The surface this nanobody covered on its target, a peptidase A2 domain-containing protein from the Microgenomates group, was a short helix and the strands and loops around it, with hydrophobic side chains lying among charged ones. All structures here were modelled, and every verdict on binding is a prediction from those models rather than a measurement.

Target: MKPIQLASPIKVWYKPLPRFPRISWPIIDIRLSHGNRSLPQPVLALVDSGASFSILHVEVAKFLGFDLKKLGKPQPIGISVSGSYRTWILPEPITVNIYGFSFEFNFSVIDNPGLIWPCILGEDSIFQAAKLDFQRFKGYFEIRFRQDRN

Starting nanobody: QVQLQESGGGLVQAGGSLRLSCAASERTSSLSNVGWFRQAPGREREFLAQILLKFGLTYYAESVKDRTTISRDNAKNTVYLEMNNLNADDTGIYFCAAQPRGSDTSADEYDYWGQGTQVTVSS

Computed backbone of the complex, before any changes:
């Protein structure tokens, strides 16, 4: 069995929430591209081990060039405290650059008006690509990307 | 219905800069994105830049990305376009356009358009 090789750790501080500065979450900067469209600014992504599927905000997906009318019928409507929402599965992966590492991740898109994050990276994306060490009481987490599959 | 008003046009010397404003009649929080376009005499309307207001993401036409900046001031309900190193080919009418939030239309389809502001670049 080939041993797992991990890159050097990247230390990331938890980011405070705007309305609740005593609460902080594991948020990273990522760069997104799809097709000929590469966004020059970083996009905030929540790292969420509780998310089985990675999620892209509907407005971000549209901004990357996806047309909701061409994605077919949305998946069953979800319900949240902010109301009901629709979901789509993107037919193509999106190129995601994280600290210089490049990945092709699959996303679901939601139009939930209560979603404040442009992107959520879940168990099907970043948790497949890296070892994550959450040191909540120290206020930071570490990312070590796998080098055995990239 | 959202009304958009451009300002800041006029005569500019070649090599100079422009800074255009797009003021919205409603809070920019009701808009998804704002784009800037221009139209030179006898030519088709040309996309320049757009900004996704919720997250501050920007995208630029390849032909102008090295000298163009789009930005916003939410307190003033205003989006700006700055362009440097102007030349005669930059002469035209500059328009801002906006898409409302919750629209299922494509990202390239804008519902609201301003009247435009003339920019003339002299040598």
């Amino acid at each position: 069995m080939k041993p797992i090789q991990l890159a050097s750790p990247i230390k990331v501080w938890y980011k405070p929430l705007p309305r609740f500065p005593r609460i902080s979450w594991p948020i990273i900067d990522i760069r997104l591209s799809h097709g000929n469209r590469s966004l020059p600014q970083p996009v905030l992504a929540l790292v969420d081990s509780g998310a089985s599927f990675s999620i892209l905000h509907v407005e971000v997906a549209k901004f990357l060039g996806f047309d909701l009318k061409k994605l077919g019928k949305p998946q069953p409507i979800g319900i949240s405290v902010s109301g009901s929402y629709r979901t789509w599965i993107l037919p193509e992966p999106i190129t995601v650059n994280i600290y210089g590492f490049s990945f092709e991740f699959n996303f679901s898109v939601i139009d939930n008006p209560g979603l404040i994050w442009p992107c959520i990276l879940g168990e099907d994306s970043i948790f497949q690509a890296a070892k994550l060490d959450f040191q909540r009481f120290k206020g930071y987490f570490e990312i070590r990307f796998r080098q055995d599959r990239n | 219905q959202v009304q958009l008003q451009e300002s800041g046009g006029g005569l500019v010397q070649a090599g100079g800069s422009l800074r255009l404003s797009c003021a919205a009649s409603e809070r920019t929080s009701s808009l998804s994105n704002v784009g800037w376009f221009r139209q030179a005499p006898g030519r088709e309307r040309e996309f320049l830049a757009q900004i996704l207001l919720k997250f501050g993401l920007t995208y630029y036409a390849e032909s102008v990305k090295d000298r163009t900046t789009i930005s916003r001031d939410n307190a003033k309900n205003t989006v700006y376009l700055e362009m440097n190193n102007l030349n005669a080919d930059d002469t035209g009418i500059y328009f801002c356009a906006a898409q409302p939030r919750g629209s299922d239309t494509s990202a390239d389809e804008y519902d609201y358009w301003g009247q435009g502001t003339q920019v003339t670049v002299s040598s």

Numbering runs sequentially along each chain, not by an antibody scheme. Each trial was built on and compared with the template, meaning the best design up to that point.

Trial 1 was L57→F/S106→P. In CDR2, L57 had rested on target V43, V60 and F63, while S106 in CDR3 lay against target D67. It would seem that the pair raised affinity, and it became the template. F57 kept the leucine's partners and also reached target L39 and P118, whereas P106 only grazed the surface. The ring probably filled the hydrophobic patch better, though proline may also have steadied CDR3.

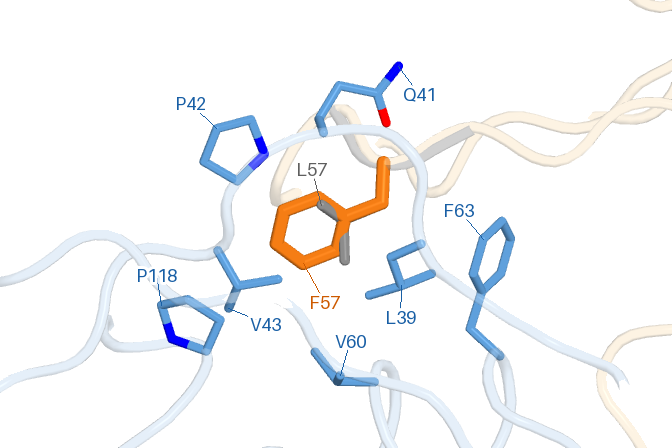
L57→F beside target L39, V43, V60, F63 and P118, with the old side chain gray, the new one orange and target residues blue. Here and below, any dashes link polar atoms that lie close in one sampled model; the text goes by what most predictions agree on, which may be fewer bonds.

Trial 2, G56→K/Y59→K, replaced a CDR2 glycine that brushed target Q41 and a tyrosine lying on target R37 and F63. Compared with the template, it was predicted to reduce affinity. K56 found no steady partner, and K59 put a positive charge near R37, so repulsion and the lost ring were plausible causes.

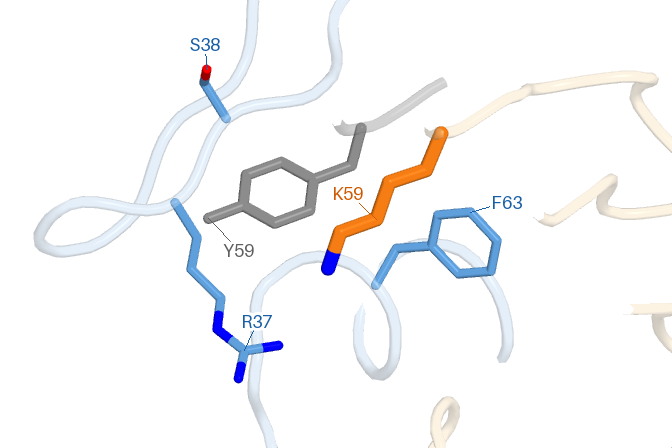
Y59→K with target R37, S38 and F63.

In trial 3, K54→L/S103→W, the old lysine had hydrogen-bonded to the backbone of target L115, and the serine's backbone to target K62. Predicted effect on affinity: detrimental. L54 touched target H57, and W103 reached a hydrophobic group including target V58, L68 and W88. That new contact apparently did not repay the lost hydrogen bonds.

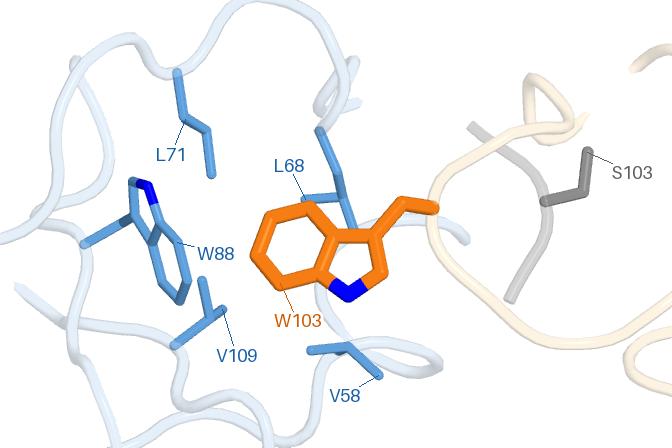
S103→W with target V58, L68, L71, W88 and V109, the old binder laid onto the new pose.

Trial 4 made D104→W/A107→E in CDR3, where D104 had formed a salt bridge with target R86 and A107 sat against target K62. The models suggested that this left affinity much lower. W104 lay on target V58, L68 and W88, and E107 paired with target R37. Giving up the R86 bridge may have cost more than either gained.

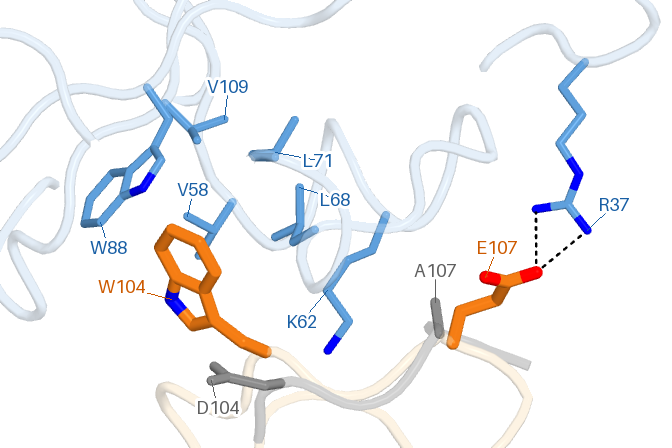
D104→W/A107→E with target R37, V58, K62, L68 and W88.

Trial 5 was Y59→H/P100→S. The tyrosine lay on target R37 and F63, and the CDR3 proline had no steady partner. The pair was predicted to enhance affinity, and both replacements were carried forward. H59 kept the same neighbours and S100 still made no lasting contact, so the contacts did not explain the gain.

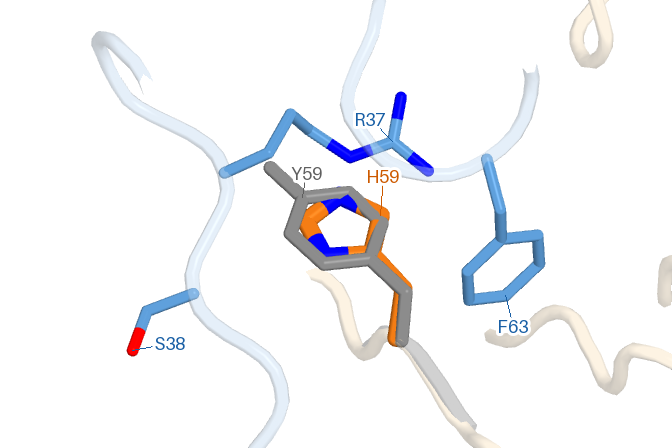
Y59→H with target R37, S38 and F63.

Trial 6, F55→I/T105→W, changed a CDR2 ring nestled among target H57, V60, W117 and P118, and a CDR3 residue whose backbone bonded to target K62. Expected effect on affinity: strongly detrimental. The variant could not be placed reliably on the target. Losing the ring or crowding CDR3 with tryptophan could each have been responsible.

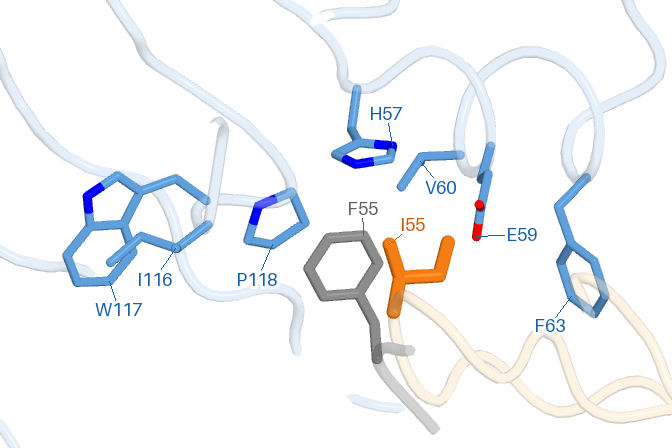
F55→I with target H57, V60, W117 and P118, the variant laid onto the earlier pose.

Trial 7 was F57→V/R101→Y. F57 covered the target patch around L39, V43 and P118, and R101 in CDR3 formed a salt bridge with target E59. In the models, the pair left affinity far lower. V57 retained only target L39 and F63, while Y101 turned to target H57 and P113. Valine was probably too short for the patch, and the bridge was gone as well.

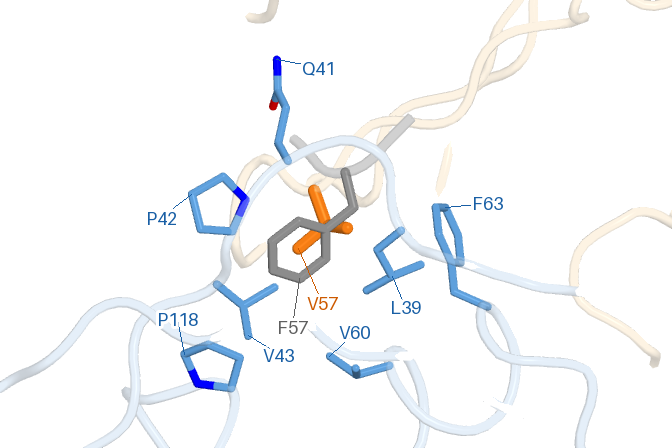
F57→V with target L39, V43, V60, F63 and P118.

Trial 8 was N33→S/H59→Y/T105→G. N33 in CDR1 had no steady partner, H59 touched target R37 and F63, and the T105 backbone bonded to target K62. Relative to the template, the set was predicted to enhance affinity, and it became the new template. The restored Y59 lay on target P40 and F63, S33 remained free, and G105 only skimmed the surface. Binder K54 also gained hydrogen bonds with target E59 and P113. Perhaps glycine let the loops settle differently, but no replacement was tested alone.

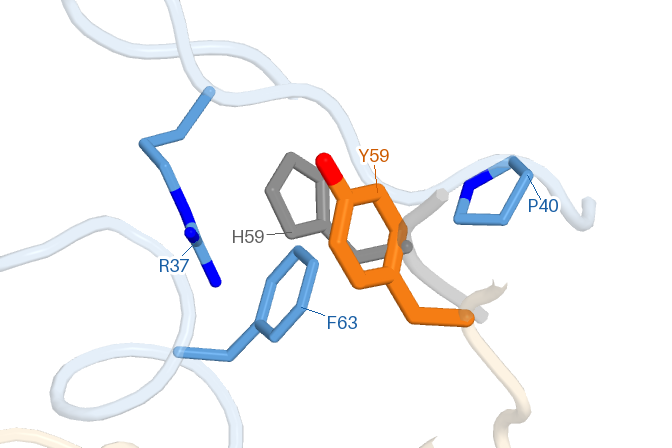
H59→Y with target R37, P40 and F63.

Trial 9 was S32→V/L53→R/D104→E. S32 in CDR1 and L53 in CDR2 both grazed target E59, while D104 bridged to target R86 and made backbone bonds with target L68 and K69. Predicted effect on affinity: severely detrimental. No dependable complex emerged. Glutamate kept the charge, so its extra length may have mattered, though either other replacement could have caused the loss.

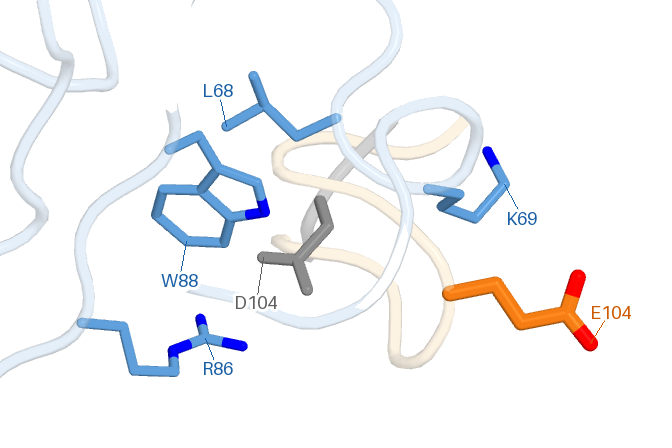
D104→E with target L68, K69, R86 and W88, the variant laid onto the earlier pose.

Trial 10, S100→N/R101→N, altered CDR3 residues that by then only brushed target K62 and, for R101, target P113. The prediction left affinity about where it was, and the template stayed. N100 still grazed K62 and N101 had no steady partner, suggesting that neither position contributed much in this pose.

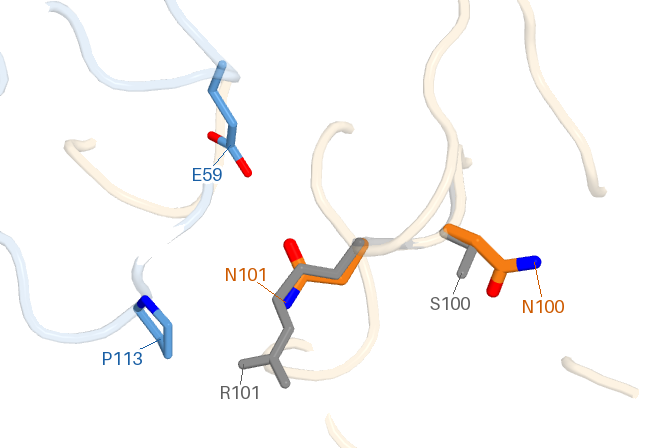
S100→N/R101→N with target E59 and P113.

Trial 11 was F57→L/P106→T. The ring had touched target L39, Q41, V43 and P118, and the proline target D67. The pair was predicted to reduce affinity sharply. T106 still met D67, but L57 lost L39 and P118, and binder K54 and F55 lost their backbone bonds to target E59. As with valine, a smaller side chain at 57 seemed to underfill the patch.

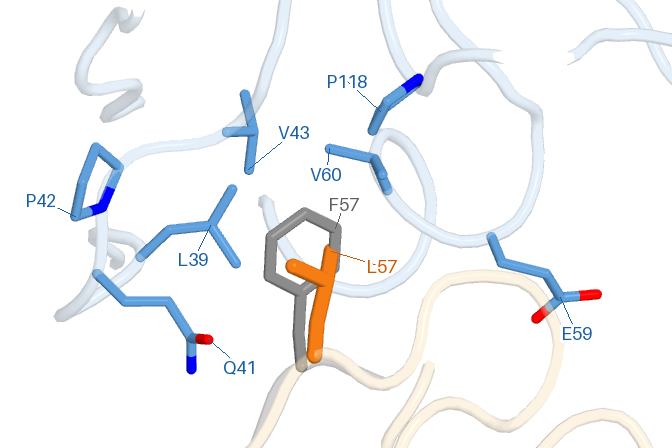
F57→L with target L39, Q41, V43 and P118.

In trial 12, K54→M/Y59→A, the lysine had touched target H57 and E59 and bonded to the backbone of target P113 and L115, while the tyrosine lay on target P40 and F63. Computed effect on affinity: detrimental. M54 kept only H57, and A59 scarcely reached F63. Like leucine, methionine has no amine to offer backbone carbonyls, which likely added to the cost of losing the ring.

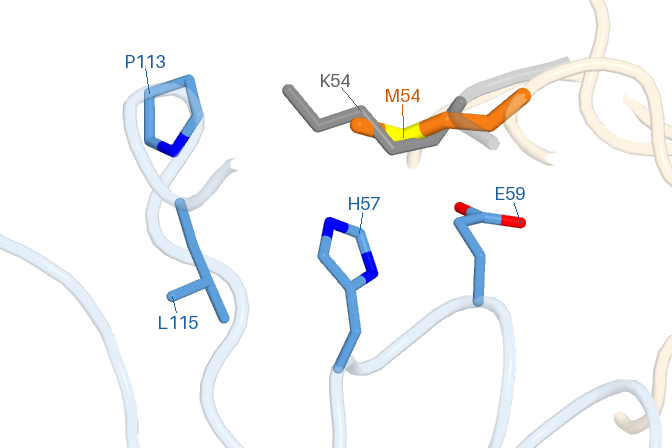
K54→M with target H57, E59, P113 and L115.

Trial 13, L52→F/L53→F, enlarged a CDR2 leucine resting on target E59 and F63, and its neighbour, which grazed E59. It would seem that this left predicted affinity much lower. F52 kept the same partners and the F53 backbone bonded to E59, but binder F55 lost target I116 and binder F57 lost target Q41. The added bulk may have displaced the loop.

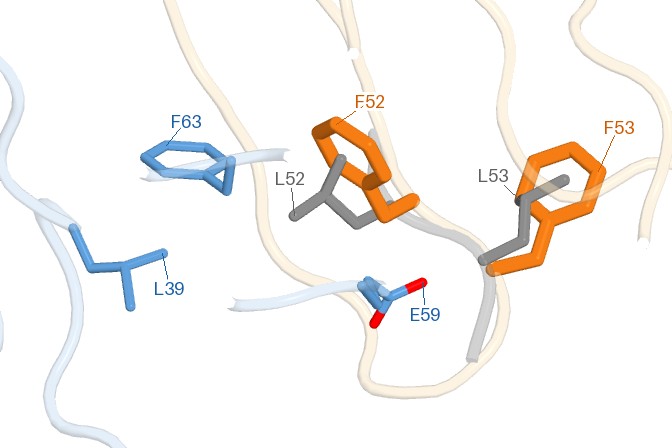
L52→F/L53→F with target L39, E59 and F63.

Trial 14 was S103→E/D104→Y. The S103 backbone bonded to target K62, and D104 held the bridge to target R86. Against the template, the pair was predicted to reduce affinity greatly. E103 kept the backbone bond, and Y104 lay on target V58, L68 and W88 and hydrogen-bonded to target R86 and D111. However, binder Q99 and A107 lost their bonds to K62. Together with the tryptophan and glutamate variants, this suggested that 104 suited a short, acidic side chain.

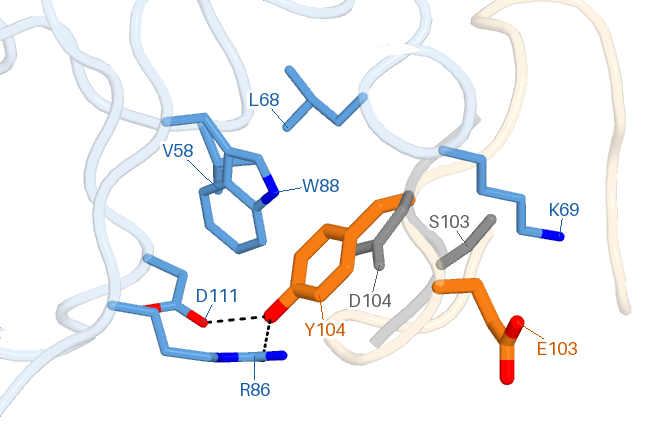
S103→E/D104→Y with target V58, L68, R86, W88 and D111.

Trial 15, S32→P/G56→L, replaced residues that both lightly touched target E59, with S32 also near target K62. Expected effect on affinity: strongly detrimental. P32 kept its faint contacts and L56 had no steady partner, but binder K54 lost its bonds to target E59 and P113. Either replacement could have distorted a loop backbone.

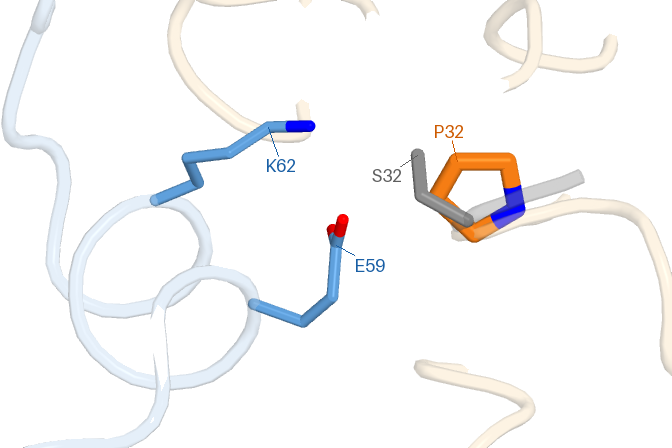
S32→P with target E59 and K62.

Trial 16 was G56→D/P106→S, at the glycine beside target E59 and the proline on target D67. Modelled affinity came out far lower. D56 merely brushed target Q41 and S106 still met D67, yet binder K54 and F55 lost their backbone bonds to E59. Every trial that put a side chain at 56 fared worse, hinting that the CDR2 turn needed glycine.

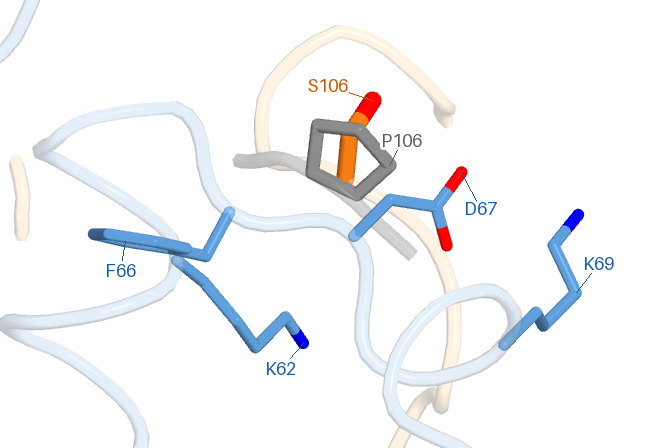
P106→S with target K62, F66, D67 and K69.

Trial 17 was T58→S/P106→Y. T58 in CDR2 hydrogen-bonded to target Q41, and P106 rested on target D67. The pair was predicted to reduce affinity steeply. S58 kept the Q41 bonds and Y106 spread over target G65, F66 and D67, but binder A107 lost its backbone bond to target K62. Since serine, threonine and tyrosine all kept D67 contact in weaker designs, proline's value may have been in shaping the loop.

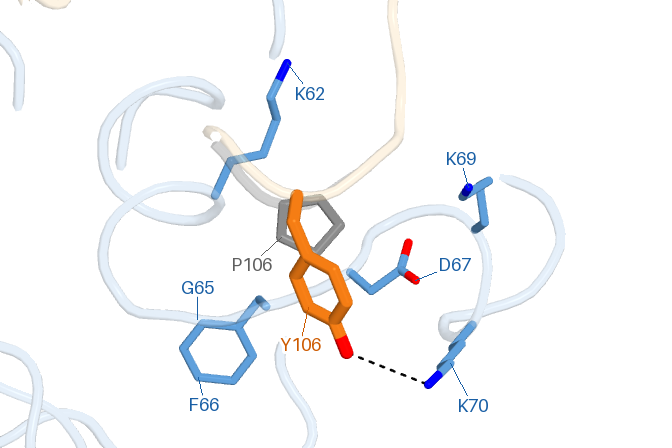
P106→Y with target K62, G65, F66 and D67.

The best design overall was the template from trial 8, carrying N33→S/L57→F/P100→S/T105→G/S106→P. It had a confidently modelled interface and was predicted to bind far better than the starting nanobody.

Final nanobody: QVQLQESGGGLVQAGGSLRLSCAASERTSSLSSVGWFRQAPGREREFLAQILLKFGFTYYAESVKDRTTISRDNAKNTVYLEMNNLNADDTGIYFCAAQSRGSDGPADEYDYWGQGTQVTVSS

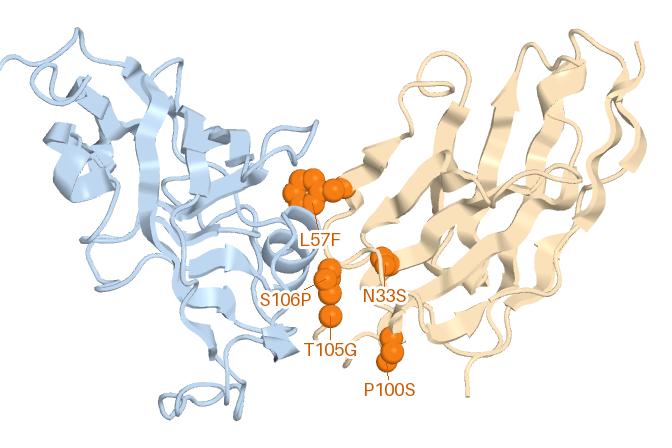
The final complex, with the target pale blue, the binder pale orange and side chains that differ from the start as orange spheres.

For this target, the predictions favored an aromatic CDR2: F55 against target H57, W117 and P118, F57 across target L39, V43 and P118, and tyrosine or histidine at 59 on target F63. Around those rings they favored leucine at 52, lysine at 54 for the backbone of target P113 and L115, glycine at 56, and hydrogen bonds from 58 to target Q41. In CDR3 they favored D104 paired with target R86, glycine and proline at 105 and 106, and backbone bonds from 103 and 107 to target K62, with 100 and 101 more forgiving.

They disfavored smaller side chains at 55 or 57, lysine at 59 near target R37, extra bulk at 52 and 53, and large aromatics from 103 to 106, even where these added contacts. Because replacements always came in groups, each of these preferences remains an inference.